The binder covered a broad surface of YosT, a putative transcriptional regulator from the SPbeta prophage of Bacillus subtilis. Strands, helices and loops all contributed to this surface, which mixed aromatic and aliphatic patches with charged side chains.

The target sequence was: MKITIEELPELRIAYFRNVGEYGGKQNKELMESFKKWAQLNGVFHNSVILGIPQDDPSITPKEECRYDVGVVLNEDFNVLQPAQVGKLPGGKYAVFLLDHTKEAVSEFWGNIFSEIEKNSLTMRGEPIIERYTSQMIDNHLCEVLVPIQ

The starting 69-residue minibinder was: NDDDDDSWFGSGDDDDNFLMLRILAAALARTVRELVQAMRRRGEPLPYTAEETGRRFFASLQRMVAEAQ

The predicted pose of the binder on its target:
């Protein structure tokens, strides 16, 4: 599995948030609404898009879990409602580039702990993130960002 | 077809399961990995190899997704 180590600055993001059980219709509707908002505001094409499950349902009640979908902002600009402004923590990330297919994603999640061990990596406690550009989406690619020390 | 633009979100029942699996996997993996890392730092024997841990983690995710249907 191909791994790249990236050092990211703290990033400013514009995002939509759902609060509730992960993986339901609400998360899909959130992502669809975000795409439309981002397209209308000219920030979907050639922008970095993030999917962020903020909470761990093993320790956070499922009805309180927050899922964010957002875009990295390159400059100070006024973010229009309903988008909120937030930050992605800076630091090191192990970046895994995947084909965005059921098979490749399944292989990734089945092997992630072996990959972490083989590369002597140490995870930080921040969320694991999906990252895209519109071009990656069109080419059926995604990145998984694992925060590391 | 407009469905080609929806690979990010998923479409249809199998694609809705794809989105759910991705979100749950990312949300739960850091706890599993943190536990493994903590045991390793303390020099404690792990109950499973990293490969077995991954297989068990993924099997559990698949069950959660199936039960949510």
């Amino acid at each position: 599995m191909k791994i790249t180590i990236e050092e990211l600055p703290e990033l400013r993001i514009a995002y939509f948030r759902n609060v509730g059980e992960y993986g339901g219709k609400q998360n899909k509707e959130l992502m669809e609404s975000f795409k439309k908002w981002a397209q209308l505001n000219g920030v979907f094409h050639n922008s970095v898009i993030l999917g962020i499950p903020q909470d761990d349902p093993s320790i956070t009640p499922k009805e309180e879990c927050r899922y964010d979908v957002g875009v990295v902002l390159n400059e100070d600009f006024n973010v229009l409602q309903p988008a909120q402004v937030g930050k992605l923590p800076g630091g090191k990330y192990a970046v895994f580039l995947l084909d965005h297919t059921k098979e490749a994603v399944s292989e990734f999640w089945g092997n992630i702990f072996s990959e972490i061990e083989k590369n002597s990596l140490t995870m930080r406690g921040e969320p694991i993130i999906e990252r895209y550009t519109s071009q990656m989406i069109d080419n059926h690619l995604c990145e998984v960002l694992v925060p590391i020390q | 077809n407009d469905d080609d633009d929806d690979s990010w979100f998923g479409s249809g029942d199998d694609d809705d399961n794809f989105l759910m699996l991705r979100i749950l996997a990312a949300a739960l993996a850091r706890t599993v990995r943190e536990l493994v890392q903590a045991m390793r730092r303390r020099g404690e024997p792990l109950p499973y190899t990293a490969e077995e841990t991954g297989r068990r983690f993924f099997a559990s995710l698949q069950r959660m997704v199936a039960e949510a249907q």

This binder met the target through an acidic N-terminal loop and two helices. Every structure and binding outcome described here was computed, and none was measured. Each candidate was compared with the parent sequence, the best design at that point.

Adding A25I/T31N to the binder was predicted to make binding much weaker. In the first helix, I25 lay against target W109 as alanine had, while N31 hydrogen-bonded to target S58 instead of D56. Binder A26 lost its contact with W109, suggesting that the branched isoleucine crowded this surface, although either edit could have been responsible.

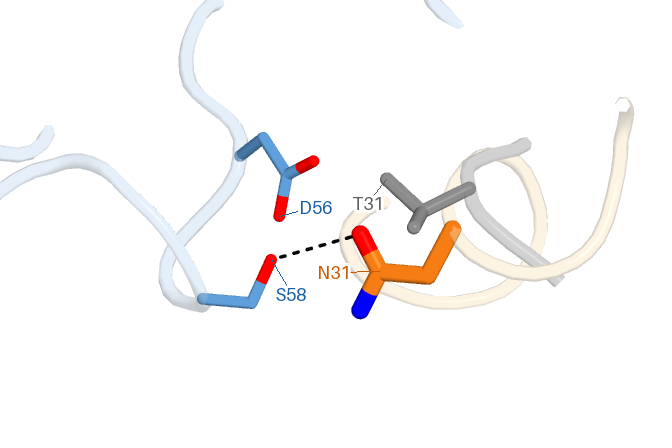
T31N beside target D56 and S58, with the old side chain gray, the new one orange and target residues blue. Each close-up shows one of several predicted models, with close polar atoms joined by dashes; the text follows the consensus of the predictions, so the two can differ.

The binder was next changed by A25M/R30W, and severe impairment of predicted binding followed. In the parent sequence, A25 touched target W109, and R30 hydrogen-bonded to the backbone of target Q54, G125 and E126. Tryptophan cannot reproduce arginine's spread of hydrogen-bond donors, but the candidate could not be placed reliably, leaving the cause uncertain.

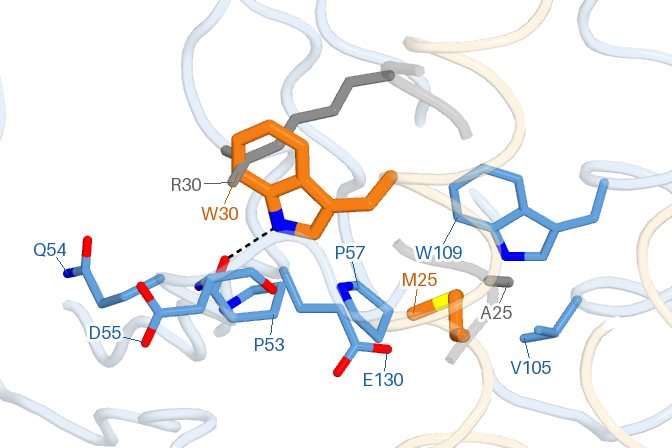
R30W and A25M with target residues including Q54, D55 and W109.

L24I/R30F, within the first helix, strongly disfavored modelled binding. I24 only grazed target Y22, on which leucine had rested. F30 lay against target G125 and E126 but could not supply arginine's hydrogen bonds to the backbone. Either loss may have mattered.

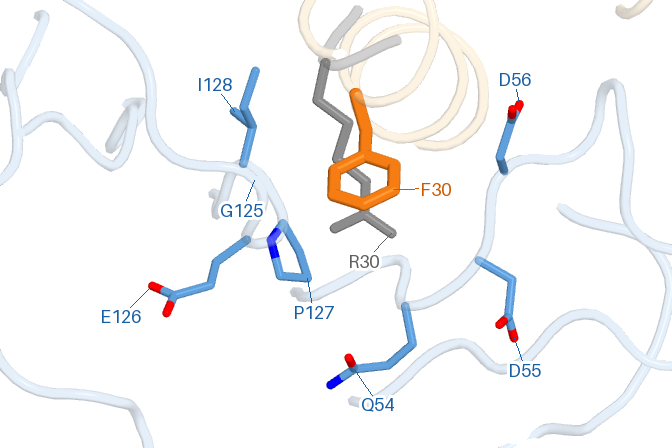
R30F near target Q54, G125, E126 and P127.

The S7D/A26L edits left predicted affinity about the same. L26 kept alanine's contacts with target P53, W109 and I128 and also reached I129 and E130. In the binder's loop, D7 came near the like-charged target E32. The extra packing brought no net benefit, and the parent sequence was retained.

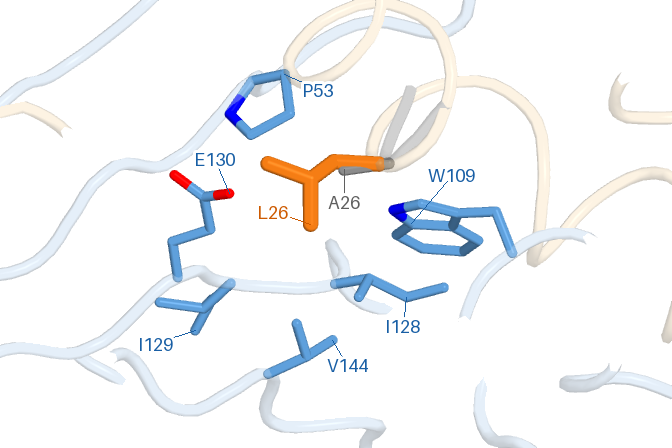
A26L among target P53, W109, I128, I129 and E130.

Introducing G54H/F58A into the second helix was expected to weaken binding greatly. Where glycine had made little contact, H54 hydrogen-bonded to the backbone of target S106 and G110, while A58 gave up phenylalanine's packing on S106. The new bonds apparently failed to offset either the missing ring or the added bulk at position 54.

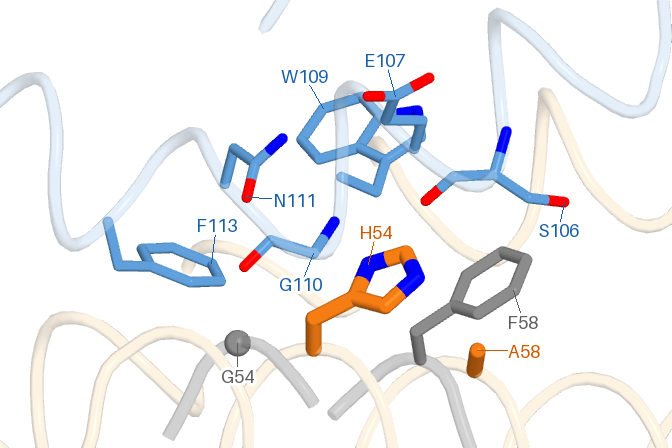
G54H and F58A opposite target S106, E107 and G110.

When the binder was changed by L28M, predicted binding improved. Leucine had touched target P57, whereas methionine reached both D56 and P57, although binder A27 lost its own P57 contact. The longer, unbranched side chain probably followed this target loop more closely. L28M was carried into the parent sequence.

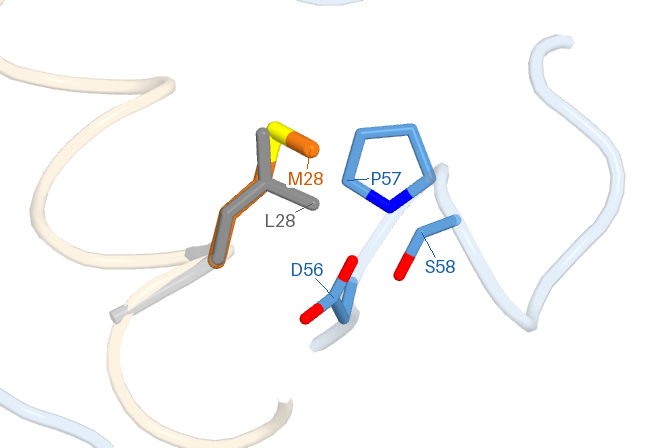
L28M beside target D56, P57 and S58.

W8F/T31R had a neutral influence on modelled binding. In the binder's loop, F8 kept tryptophan's contacts with target F44, I49, Y132 and I137 but no longer reached M31, K35 or V69. Binder F9 picked up V69, perhaps compensating. R31 lost threonine's hydrogen bond to target D56, which therefore seemed dispensable here.

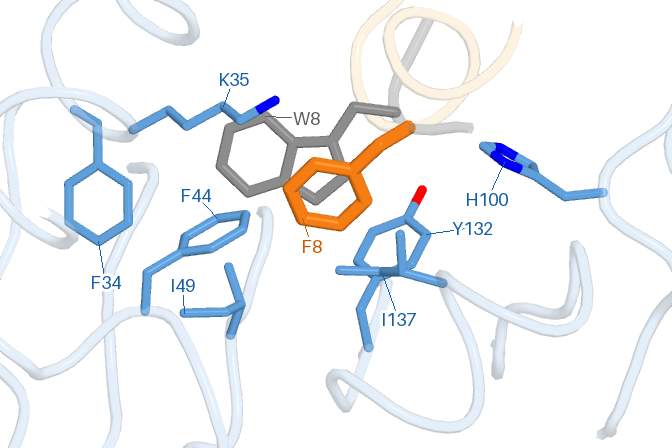
W8F among target F44, I49, Y132 and I137.

The A25D/G54L edits severely compromised predicted affinity, and no dependable binding arrangement emerged. Both original residues were small and faced target W109, with G54 also near G110 and F113. Burying a carboxylate against tryptophan, or forcing leucine into glycine's space, could each have been costly.

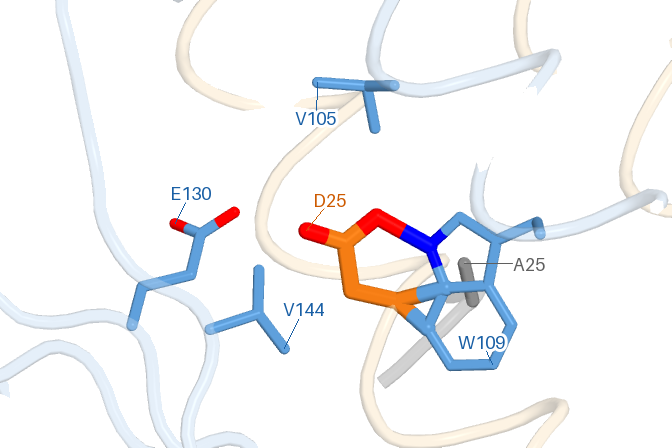
A25D with target V105, W109, E130 and V144.

Adding E51R/F58Q was predicted to make binding far weaker. Binder E51 had only skimmed target G110 and S114, whereas F58 had rested on S106 and W109. Replacing that ring with a polar amide may have hurt, but the complex was too uncertain to reveal new contacts.

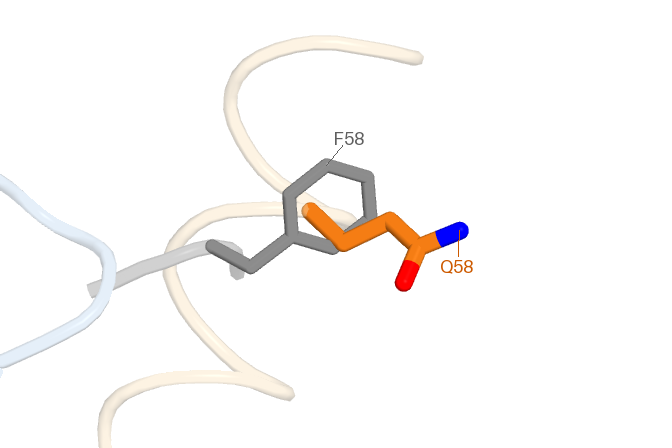
F58Q, with the parent binder overlaid on the candidate's pose.

Changing the binder by R22K/T53K brought a large predicted impairment. K22 preserved arginine's salt bridge to target E130 and hydrogen bond to Y132, and K53 still touched target F113. These contacts did not explain the result, though a charge beside F113 may have been unfavorable, and binder S7 lost its hold on target H100 and I137.

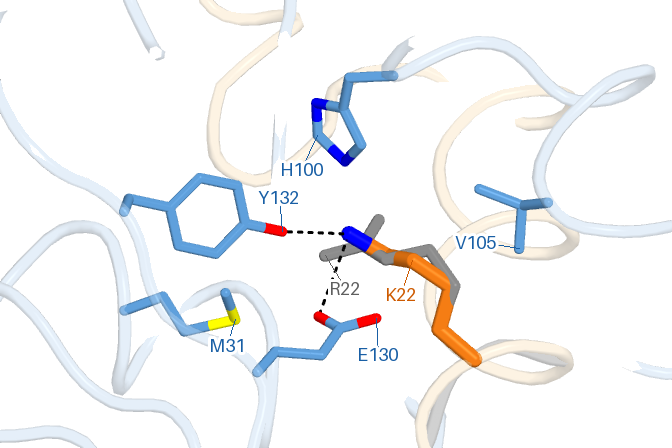
R22K near target H100, V105, E130 and Y132.

A25I/R33I, in the first helix, strongly disfavored computed binding. I25 remained against target W109. I33 lost arginine's hydrogen bond to the target M123 backbone but lay against F113, I116 and M123. Every candidate enlarging A25 had fared badly, suggesting limited room there, although none isolated that edit.

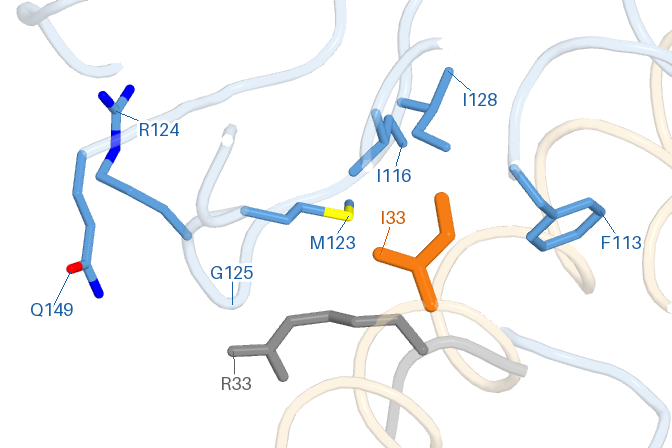
R33I beside target F113, I116 and M123.

The I23G/V32H edits sharply reduced predicted affinity and left the binder's position unresolved. I23 had nestled among target Y22, N27, P53 and Y67, and V32 had touched target F113. Glycine removed a hydrophobic side chain and may have destabilized the helix, while the more polar histidine may have suited F113 poorly.

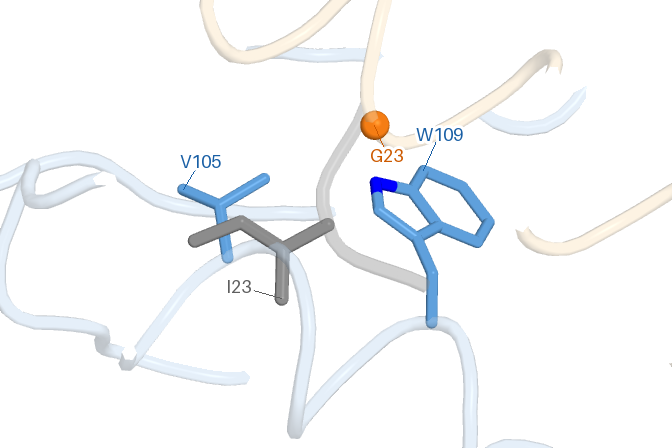
I23G with target V105 and W109, the parent binder overlaid on the candidate's pose.

Adding W8Y/M20Y probably weakened modelled binding. Y8 hydrogen-bonded to target S134 and kept F44 and I137, but lost tryptophan's other contacts, including M31, I49 and V69. Y20 added target Y22 to methionine's contact with G23. The lost hydrophobic packing may have outweighed these gains.

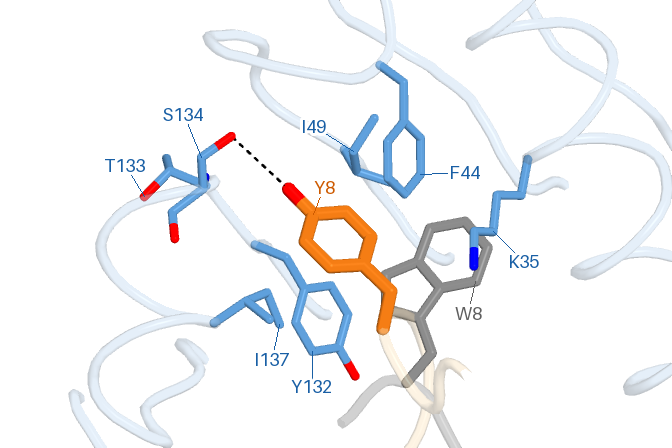
W8Y among target F44, I49, S134 and I137.

The binder was then changed by S7D/F58L, and a slight enhancement of predicted binding followed. D7 gave up serine's hydrogen bonds to target H100 and I137. L58 stayed on target S106 and touched G110 in place of W109. Leucine may have fitted this target helix better, but the edits were not separated. Both were carried forward.

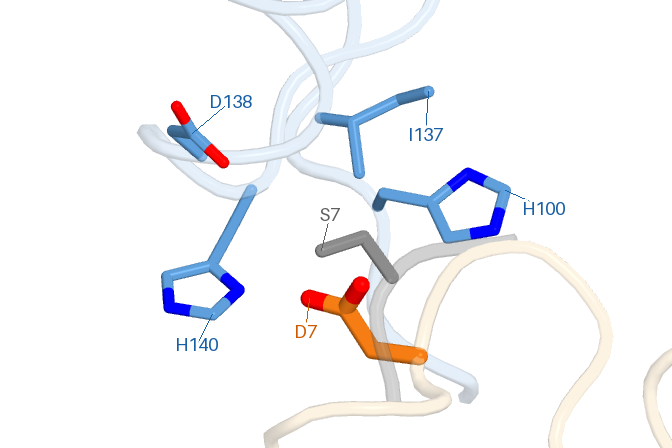
S7D near target H100, I137, D138 and H140.

D5S/D7S, within the binder's loop, had no appreciable influence on computed binding. Both aspartates had made only glancing contact. S5 hydrogen-bonded to target D138, and S7 to target H140 and the I137 backbone. Such bonds may have gained little because they competed with water, and neither edit was kept.

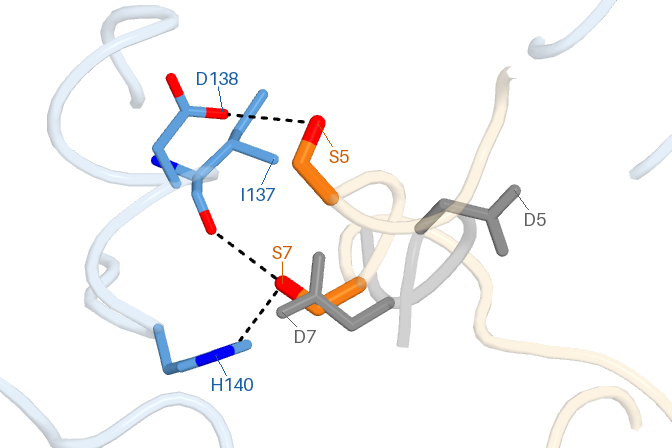
D7S and D5S beside target I137, D138 and H140.

The A26L edit, tested alone, spared predicted affinity without raising it. Leucine again added target I129 and E130 to alanine's contacts with P53, W109 and I128. This site evidently had room for a larger side chain but did not reward it, so alanine remained.

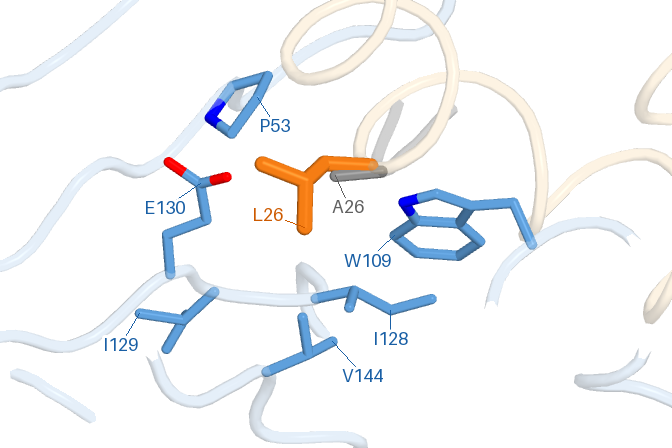
A26L with target P53, W109, I128, I129 and E130.

Adding D5S/R33Y was predicted to make binding tighter. D5 had brushed target K35, and S5 made no consistent contact. R33 had rested only on target M123, whereas Y33 covered F113, I116 and M123 and hydrogen-bonded to the M123 backbone. A ring with a polar tip plausibly suited this patch, though its effect was not isolated. Both edits entered the parent sequence.

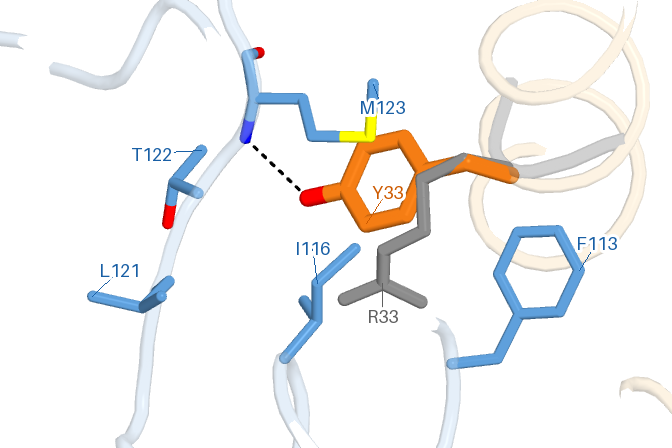
R33Y beside target F113, I116 and M123.

Changing the binder by S5D/T53I had no net effect on modelled binding. D5 formed a salt bridge with target K35, and I53 touched target F113 as threonine had. Neither was kept, but the tolerance of aspartate at position 5 pointed to Y33 as the likelier source of the preceding gain.

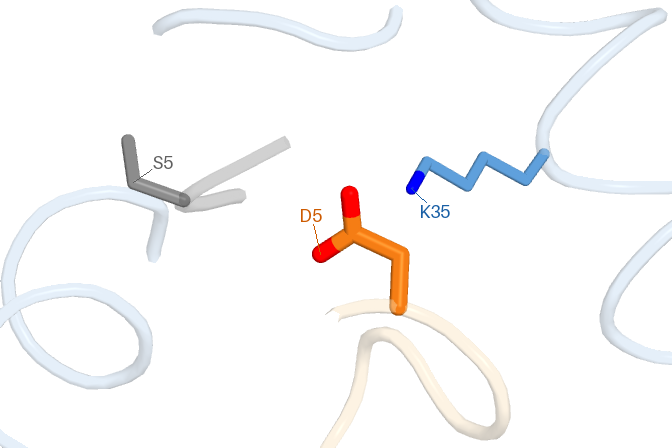
S5D with target K35, the parent binder overlaid on the candidate's pose.

L58H, in the second helix, was neutral for predicted binding. Histidine kept leucine's contact with target S106 and added a hydrogen bond to it, but no longer touched G110. The exchange appeared roughly even, and leucine was retained.

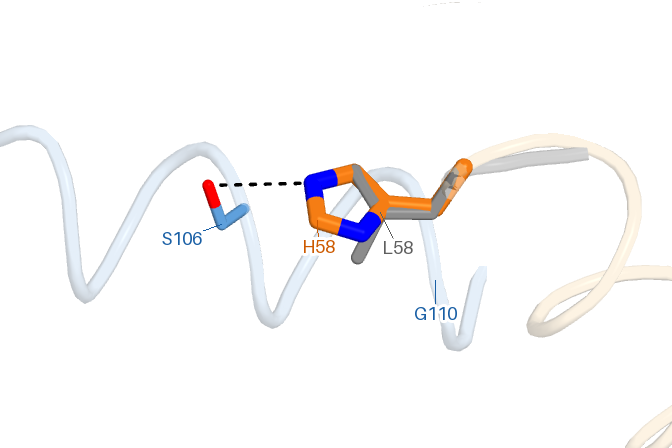
L58H opposite target S106 and G110.

The best design carried D5S/S7D/L28M/R33Y/F58L. Its interface was modelled with confidence, and it was predicted to bind far better than the starting binder.

Its sequence was: NDDDSDDWFGSGDDDDNFLMLRILAAAMARTVYELVQAMRRRGEPLPYTAEETGRRFLASLQRMVAEAQ

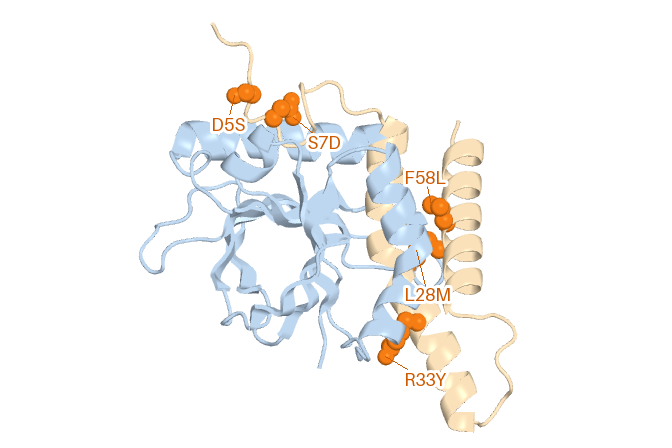
The final complex, with the target pale blue, the binder pale orange and side chains differing from the start as orange spheres.

Overall, the predictions favored a largely hydrophobic first helix supported by a few polar contacts. Binder I23 sat among target Y22, P53 and Y67, with the small A25 against target W109. Binder R22 paired with target E130, and R30 hydrogen-bonded to the target G125 backbone. Flexible methionine was preferred at binder position 28, beside target D56 and P57, and probably tyrosine at position 33, against target F113, I116 and M123. In the binder's loop, position 8 accepted tryptophan or phenylalanine against target F44 and I49. In the second helix, position 53 accepted threonine or isoleucine, and position 58 leucine, histidine or phenylalanine.

The predictions argued against enlarging binder A25 or G54, making R30 aromatic, removing the I23 side chain, placing lysine at position 53, or using alanine or glutamine at position 58, although each warning came from paired edits. Extra polar contacts from the N-terminal loop and extra bulk at binder position 26 offered no predicted advantage.